The target is a Barwin domain-containing protein from Agaricomycetes.

Target sequence: MSSSLGFYTLFTTLAAFFFALTLAAPTSELRTRDFGGKATYFAVGLGSCGQQNVDSDYIVALNPSTYAGGAHCGKQLRITGKASGASATATVRDKCPGCGPGDLDMSPSLFSHFEPLEKGTFQVEWKFL

Starting minibinder sequence: QKLRKIKELVSKFGFVRVKMDGPKLKYFLEGGREPTEEEKEEEERIDEDYRTMSFDEFVKKYENQ

Predicted complex (target, then binder):
């Protein structure tokens, strides 16, 4: 009953317990924010990032708060259509004054990759790359 | 495509950006400034015309403005 399983075994057990807790630390899910919202499309032009765009480019305009004064200009997004399951990579090139958080206003070619233009809107999930 | 033609036609009213949001056209002024009441009424009129006319009729009306 008083096996000295002992002081060494007890310390080893405590170390294993603390080691197991550290293994549960969230590691690979940090830093990447998932966003979601409504996709729409617009006739592209000279964007708020300062470059001229054409409708065949794969670009997005971000809502004003996420546009953040151009802080993300030139960054790429990975976008998934929630209905179609299709995905694409696109570049931030503009600000969307009428968008809410998580919304993407797409170039027409990018929108068409996911849904026919006649649909006018669909739901997305996306993240910065 | 139709949205680019619409953007051309409405530029004379000061709208520099045109977006499709579901079935609805949305128009924006330079710098994203807030529209006056007159500009809001113009936007509503253009949107009503787009919804109720054929596209050919819409183009003819707004080319002649």
């Amino acid at each position: 009953m008083s096996s000295s399983l002992g002081f060494y075994t007890l310390f080893t057990t405590l170390a294993a317990f603390f080691f197991a807790l550290t293994l549960a630390a969230p590691t690979s899910e940090l830093r990447t924010r998932d966003f979601g919202g409504k996709a729409t499309y617009f006739a592209v032009g000279l964007g708020s990032c300062g470059q001229q765009n054409v409708d065949s480019d794969y670009i997005v305009a971000l809502n004003p708060s996420t546009y953040a004064g151009g802080a993300h200009c030139g960054k790429q997004l990975r976008i998934t259509g929630k209905a179609s399951g299709a995905s694409a990579t696109a570049t931030v090139r503009d600000k969307c004054p009428g968008c809410g958080p998580g919304d993407l206003d797409m170039s027409p070619s990018l929108f068409s990759h996911f849904e026919p233009l006649e649909k006018g809107t669909f739901q997305v999930e996306w993240k910065f790359l | 495509q139709k949205l680019r033609k619409i953007k051309e036609l409405v530029s004379k009213f000061g709208f520099v950006r045109v977006k499709m949001d579901g079935p609805k056209l949305k128009y924006f002024l330079e710098g994203g400034r807030e529209p006056t009441e007159e500009e809001k009424e113009e936007e509503e009129r253009i949107d009503e015309d787009y919804r109720t006319m054929s596209f050919d009729e819409f183009v003819k009306k707004y080319e002649n403005q």

All structures and binding effects here are computed, and would need experiments to confirm them.

Q: How do Lys7→Asn and Met20→Lys together affect the starting binder, the parent for this step?

A: The variant is predicted to underperform it by far. In the parent, Lys7 on the first helix hydrogen-bonds to the backbone of target Ala43 and Val44, while Met20 on the first strand pairs backbones with target Tyr41 and packs against it. The variant has no reliable bound structure. Losing lysine's reach or putting a charge on a nonpolar contact could each be responsible. Neither mutation is kept.

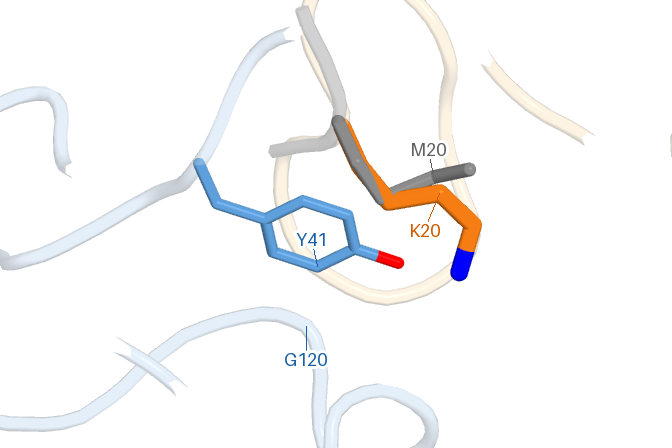
Met20→Lys, with the old side chain in gray, the new one in orange, and target Tyr41 and Gly120 in blue. Dashes in these pictures mark polar contacts in a single prediction; a bond that most other predictions lack is treated as absent in the text.

Q: What's the likely effect of Lys19→Gln?

A: Likely no real change in binding. Lys19, on the first strand, rests against target Thr40, Phe42 and Asp105. Glutamine gives up Phe42 but hydrogen-bonds to the other two, apparently an even trade. The parent keeps lysine.

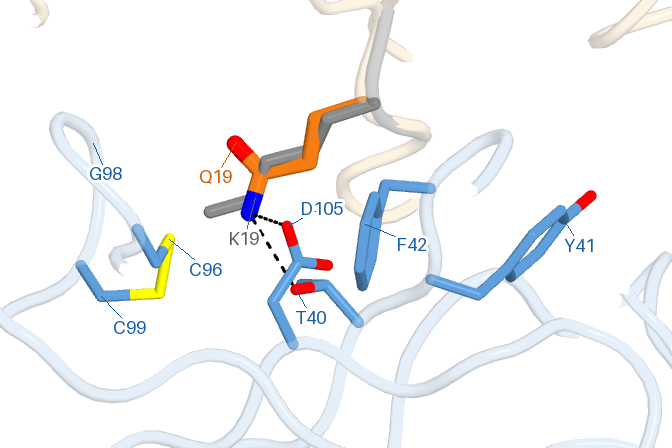
Lys19→Gln beside target Thr40, Phe42 and Asp105.

Q: Would the Val18→Tyr variant be a stronger or a weaker candidate for binding?

A: Much weaker, the prediction suggests. Val18 makes a backbone hydrogen bond with target Ala43, and with tyrosine no convincing complex emerges. Tyrosine has the same backbone groups, so its bulky ring may be upsetting how the first strand sits. Valine stays.

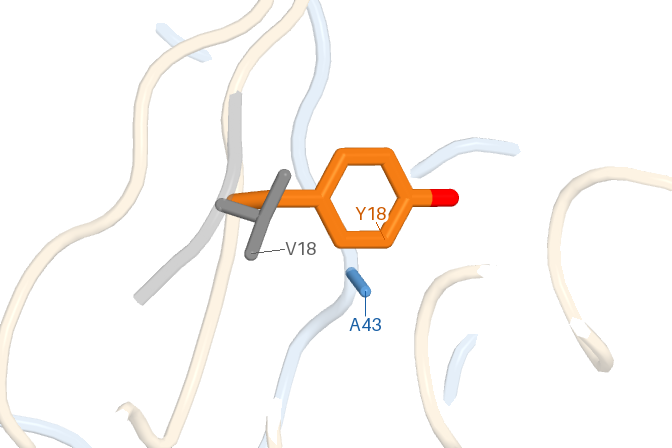
Val18→Tyr next to target Ala43.

Q: True or false: with Arg17→Ile, the binder is no longer expected to bind as well as the parent.

A: True, predicted binding is far poorer. Arg17 extends from the first strand across target Phe42 and Pro97 and forms a salt bridge with target Asp105. The variant cannot be placed with confidence, plausibly because short, branched isoleucine has neither the reach nor a polar tip. The mutation is dropped.

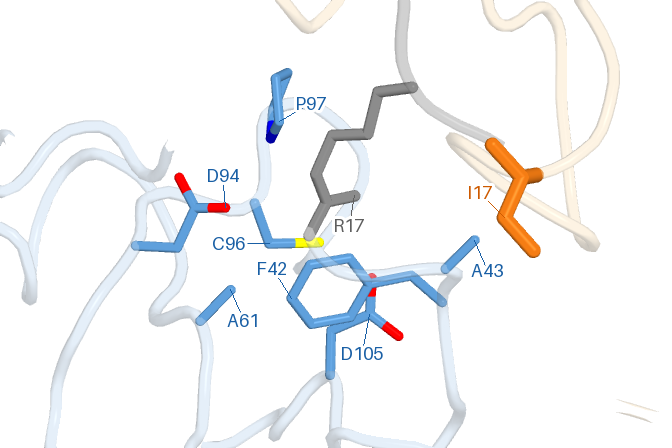
Arg17→Ile, overlaid on the parent's pose, with target Phe42, Pro97 and Asp105.

Q: Relative to the parent, would Phe28→Ser be expected to raise or lower binding?

A: Neither; it would likely leave binding about unchanged. Phe28, on the second strand, covers Pro97 and Gly98 in a target loop, while serine reaches only Pro97. Binder Arg17 also trades Pro97 for a salt bridge with target Asp94 and a hydrogen bond to the backbone of target Lys95, which may compensate. The parent retains Phe28.

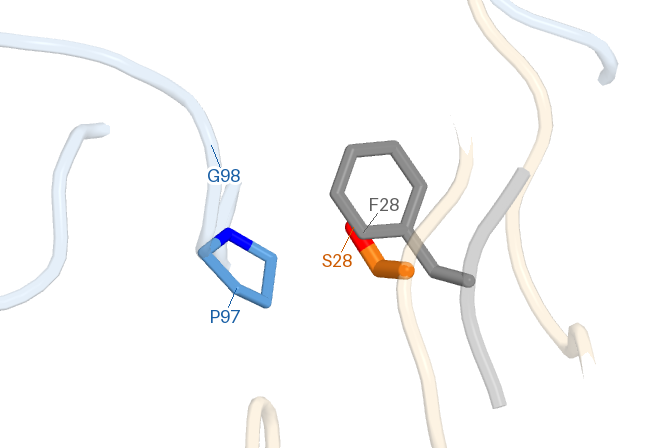
Phe28→Ser against target Pro97 and Gly98.

Q: How does the binder with Arg17→Tyr compare with the parent?

A: It is predicted to outperform it. Tyrosine keeps the packing against target Phe42 and Pro97, adds Cys96, and replaces the salt bridge to Asp105 with a hydrogen bond. A flat ring tipped with a hydroxyl seems to suit this nonpolar patch with an acid at its edge, even though binder Arg4 loses a hydrogen bond to target Val44. This variant becomes the parent.

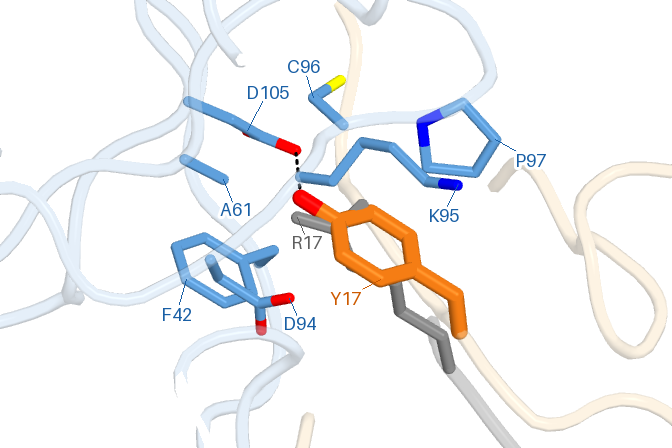
Arg17→Tyr among target Phe42, Cys96, Pro97 and Asp105.

Q: With Tyr17 in place, what's the likely effect of Lys19→Gln?

A: Likely no real change in binding. In this parent, Lys19 hydrogen-bonds to target Thr40, lies against Phe42 and Cys96, and forms a salt bridge with Asp105. Glutamine packs against and hydrogen-bonds to Thr40 and Asp105, so a neutral amide appears able to stand in for the charge. The parent is unchanged.

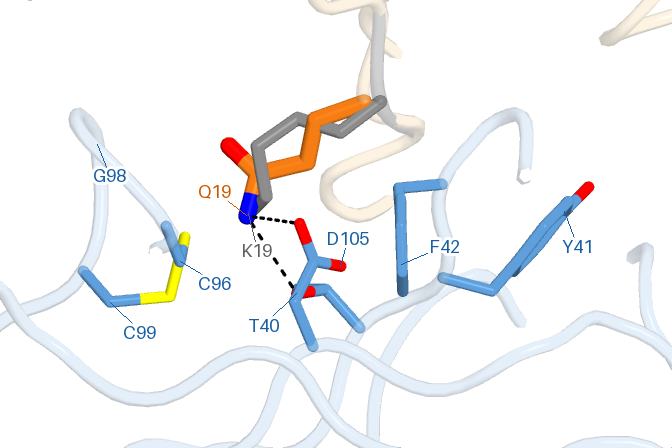
Lys19→Gln with target Thr40, Phe42, Cys96 and Asp105.

Q: Would a variant with Gln1→Gly, Tyr17→Glu and Met20→Glu be a stronger or a weaker candidate?

A: Far weaker in the prediction, with no dependable binding mode. In the parent, Gln1 only grazes target Asp55, whereas Tyr17 and Met20 lie against target Phe42 and Tyr41. Glutamate at 17 would remove the ring and bring a negative charge toward target Asp105. That is a plausible cause, but this step cannot separate the three mutations, and all are discarded.

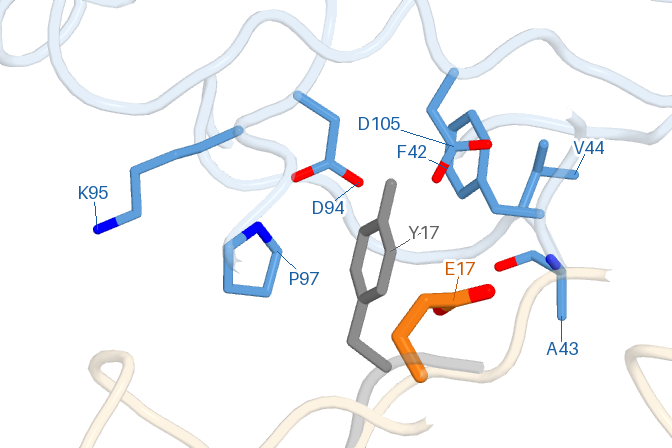
Tyr17→Glu, overlaid on the parent's pose, near target Phe42, Pro97 and Asp105.

Q: True or false: with Tyr17→Ser, predicted binding falls short of the parent's.

A: True, by a wide margin. Serine just brushes target Phe42, losing the packing with Cys96 and Pro97 and the hydrogen bond to Asp105. Binder Lys19 also loses its hydrogen bond to target Thr40. A hydroxyl seems of little use without the ring that fills the space and carries it to the acid. Tyr17 stays.

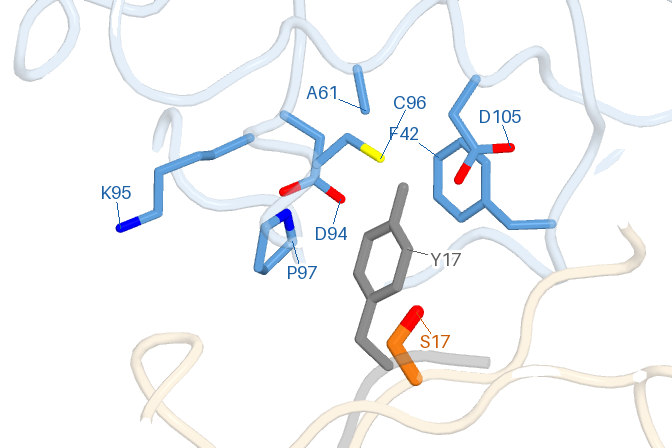
Tyr17→Ser facing target Phe42, Cys96, Pro97 and Asp105.

Q: Would Tyr17→His, Lys19→Gln and Phe28→Ser together be expected to raise or lower binding?

A: Lower it sharply, most likely. Yet histidine keeps tyrosine's contacts with target Phe42, Cys96, Pro97 and Asp105, glutamine hydrogen-bonds to Thr40 and Asp105, and serine loses only Gly98. The contacts do not explain so large a drop. The other two mutations are each neutral in earlier steps, which casts suspicion on histidine or on the combination. None is carried forward.

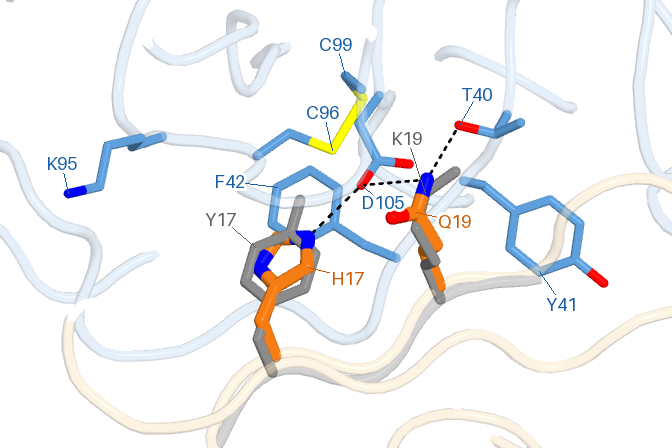
Tyr17→His and Lys19→Gln with target Thr40, Phe42, Cys96 and Asp105.

Q: How do Tyr17→Trp and Lys19→Glu affect the binder compared with the parent?

A: It is predicted to underperform badly, and its position on the target is uncertain. Both original side chains make polar contacts with target Asp105. Tryptophan is bulkier and lacks the hydroxyl, while glutamate would turn a salt bridge into repulsion. Either could account for the loss, and the parent stands.

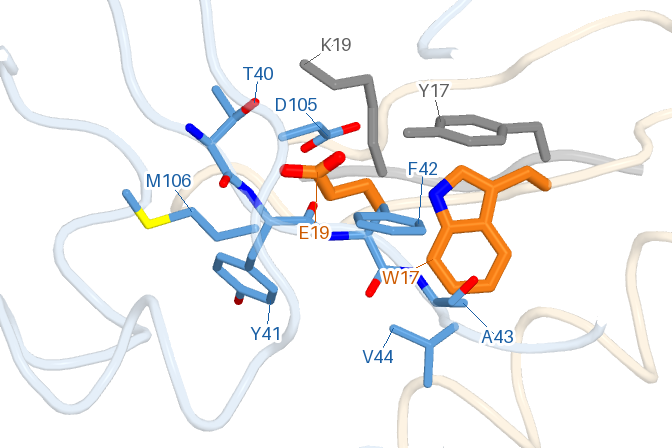
Tyr17→Trp and Lys19→Glu, overlaid on the parent's pose, with target Thr40, Phe42 and Asp105.

Q: What's the likely effect of Arg4→Trp, Tyr17→Glu and Asp21→Gln?

A: A large predicted loss in binding, with no trustworthy complex. In the parent, Arg4 on the first helix forms a salt bridge with target Asp55, and Asp21 on the first strand forms one with target Lys38. The mutations remove both binder charges and again replace Tyr17 with an acid, so the blame cannot be divided. All three are dropped.

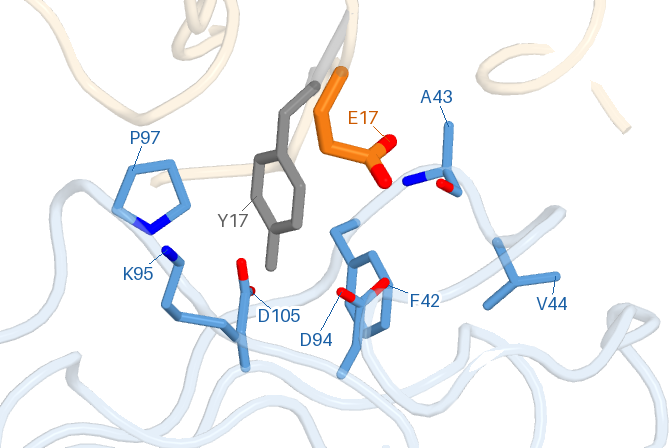
Tyr17→Glu, superimposed on the parent's pose, beside target Phe42, Asp94 and Asp105.

Q: Would a variant with Lys19→Gln, Glu41→Lys and Glu42→Ile be a stronger or a weaker candidate?

A: Stronger, the prediction suggests. Gln19 hydrogen-bonds to target Thr40 and Asp105 and touches Phe42, but this mutation alone is neutral on the same parent. Binder positions 41 and 42, on the second helix, make no lasting target contact before or after. The contacts leave the gain unexplained, though an effect on the binder's fold or overall charge is possible. All three mutations enter the parent.

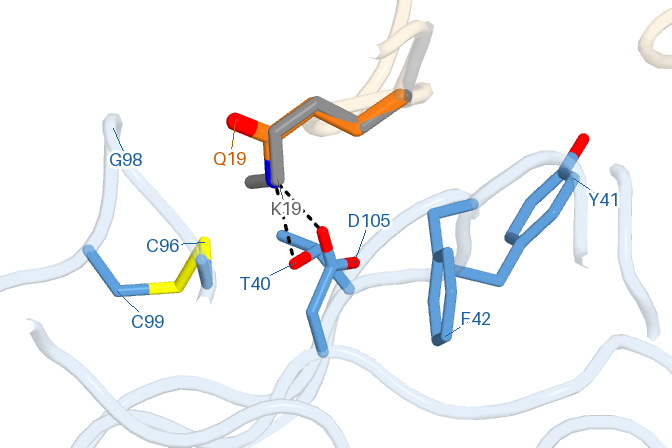
Lys19→Gln alongside target Thr40, Phe42 and Asp105.

Q: True or false: with Arg4→Lys, Asp21→Leu and Phe28→His, the binder is no longer expected to bind as well as the parent.

A: True, it is predicted to bind far less well, and no clear bound arrangement emerges. Arg4 only skims target Ala43 and Asp55 in this parent. Leucine cannot replace Asp21's salt bridge with target Lys38, and histidine offers target Pro97 and Gly98 a more polar ring. These two are plausible causes, though neither is tested alone. The parent stays.

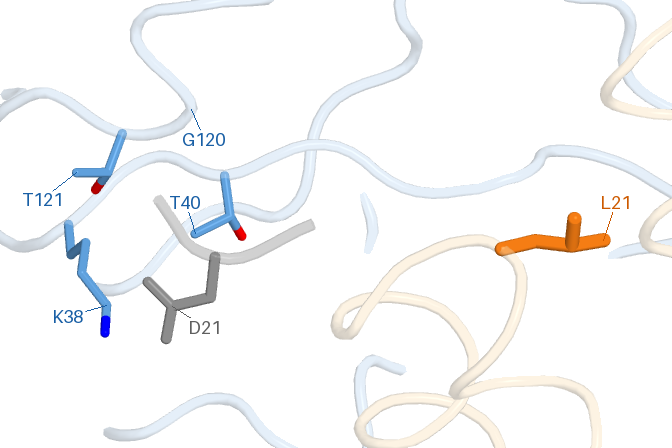
Asp21→Leu, overlaid on the parent's pose, near target Lys38 and Thr40.

Q: Would Leu3→Val with Tyr27→Leu be expected to raise or lower binding?

A: Raise it, most likely. Valine, on the first helix, meets target Tyr41, Phe42 and Ala43 just as leucine does, and binder Gln1 now reaches target Pro108, while Tyr17 loses some packing against target Asp105. Binder position 27, on the second strand, has no consistent target contact either way. The helix may sit more snugly, but neither mutation can be credited alone. Both join the parent.

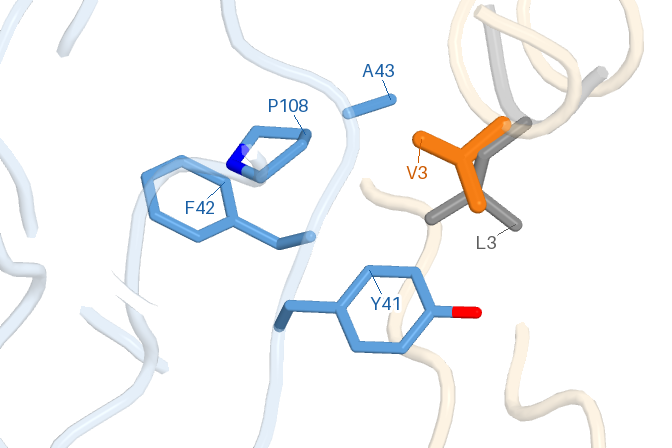
Leu3→Val with target Tyr41, Phe42, Ala43 and Pro108.

Q: How does Phe28→Ile affect the binder compared with the parent?

A: It is predicted to underperform. Isoleucine keeps contact with target Pro97 but loses Gly98. Serine loses the same contact without penalty in the starting design, so that alone is no explanation. Isoleucine's branched shape may matter, or this parent may be less able to compensate without Arg17. Phe28 is retained.

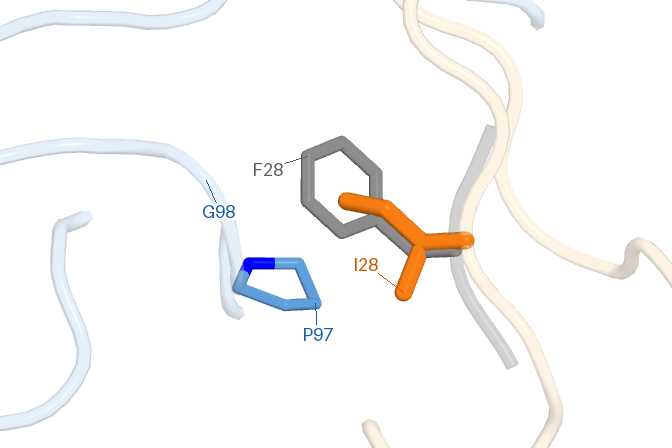
Phe28→Ile beside target Pro97 and Gly98.

Q: What's the likely effect of Arg4→Lys with Phe28→Tyr?

A: Likely no real change in binding. Tyrosine covers target Pro97 and Gly98 as phenylalanine does, in keeping with the way aromatic rings stack on proline. Lysine loses Arg4's salt bridge with target Asp55 and only grazes Ala43. That bridge may contribute little, unless the two mutations offset each other. Neither is adopted.

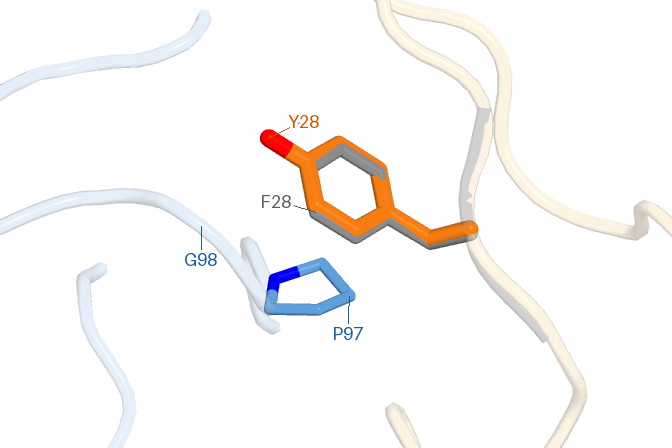
Phe28→Tyr against target Pro97 and Gly98.

Q: Would a variant with Asp21→Gly and Phe28→Leu be a stronger or a weaker candidate?

A: Much weaker, by prediction. Glycine loses the salt bridge with target Lys38, and the binder's neighbouring Gly22 loses its backbone hydrogen bond to target Gly120. Leucine touches target Pro97 but not Gly98. Added flexibility may loosen the end of the first strand, though the missing ring could also contribute. The parent is kept.

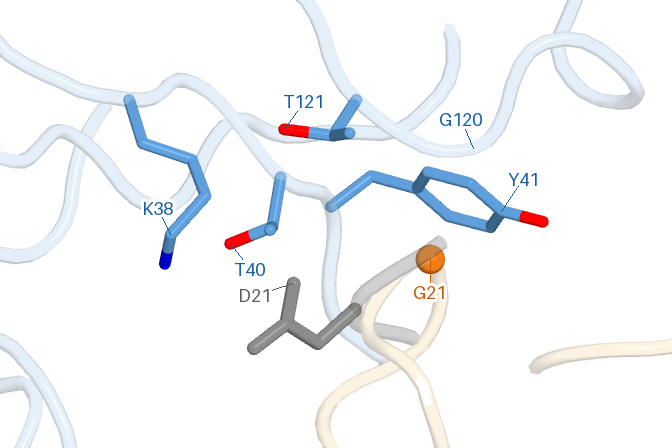
Asp21→Gly among target Lys38, Thr40, Gly120 and Thr121.

The best design in the series carries Leu3→Val, Arg17→Tyr, Lys19→Gln, Tyr27→Leu, Glu41→Lys and Glu42→Ile. It is predicted to bind far better than the start, with a confidently modelled interface.

Final sequence: QKVRKIKELVSKFGFVYVQMDGPKLKLFLEGGREPTEEEKKIEERIDEDYRTMSFDEFVKKYENQ

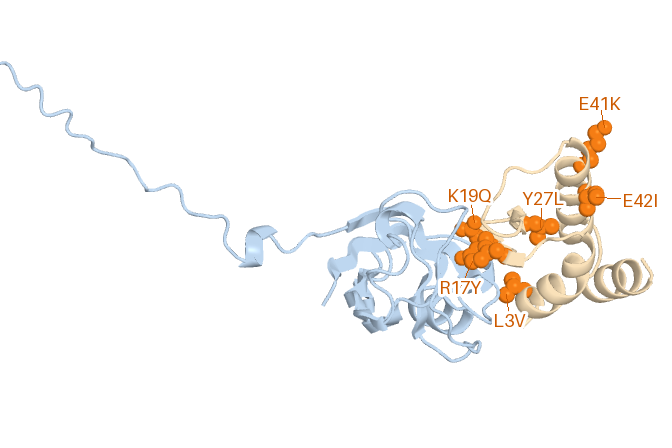
The whole final complex, with the target in pale blue, the binder in pale orange and the side chains that differ from the start as orange spheres.

For this target, the predictions favor a binder strand whose backbone pairs with target Ala43 and Tyr41 through positions 18 and 20, followed by a loop whose Gly22 bonds to target Gly120. The clearest side-chain preference is tyrosine at binder position 17, lying over target Phe42, Cys96 and Pro97 and hydrogen-bonding to Asp105. Arginine serves less well there, isoleucine and serine fare far worse, and so does every combination containing glutamate, histidine or tryptophan at that position.

Around this core, the predictions favor compact valine over tyrosine at 18, a hydrogen-bond donor such as lysine or glutamine at 19, nonpolar methionine at 20, and aspartate at 21 to meet target Lys38. An aliphatic side chain at 3 covers target Tyr41 to Ala43, and phenylalanine or tyrosine at 28 suits target Pro97 and Gly98. On the less certain evidence of combined mutations, they disfavor acids facing target Asp105, a charge at binder position 20, and the loss of Asp21.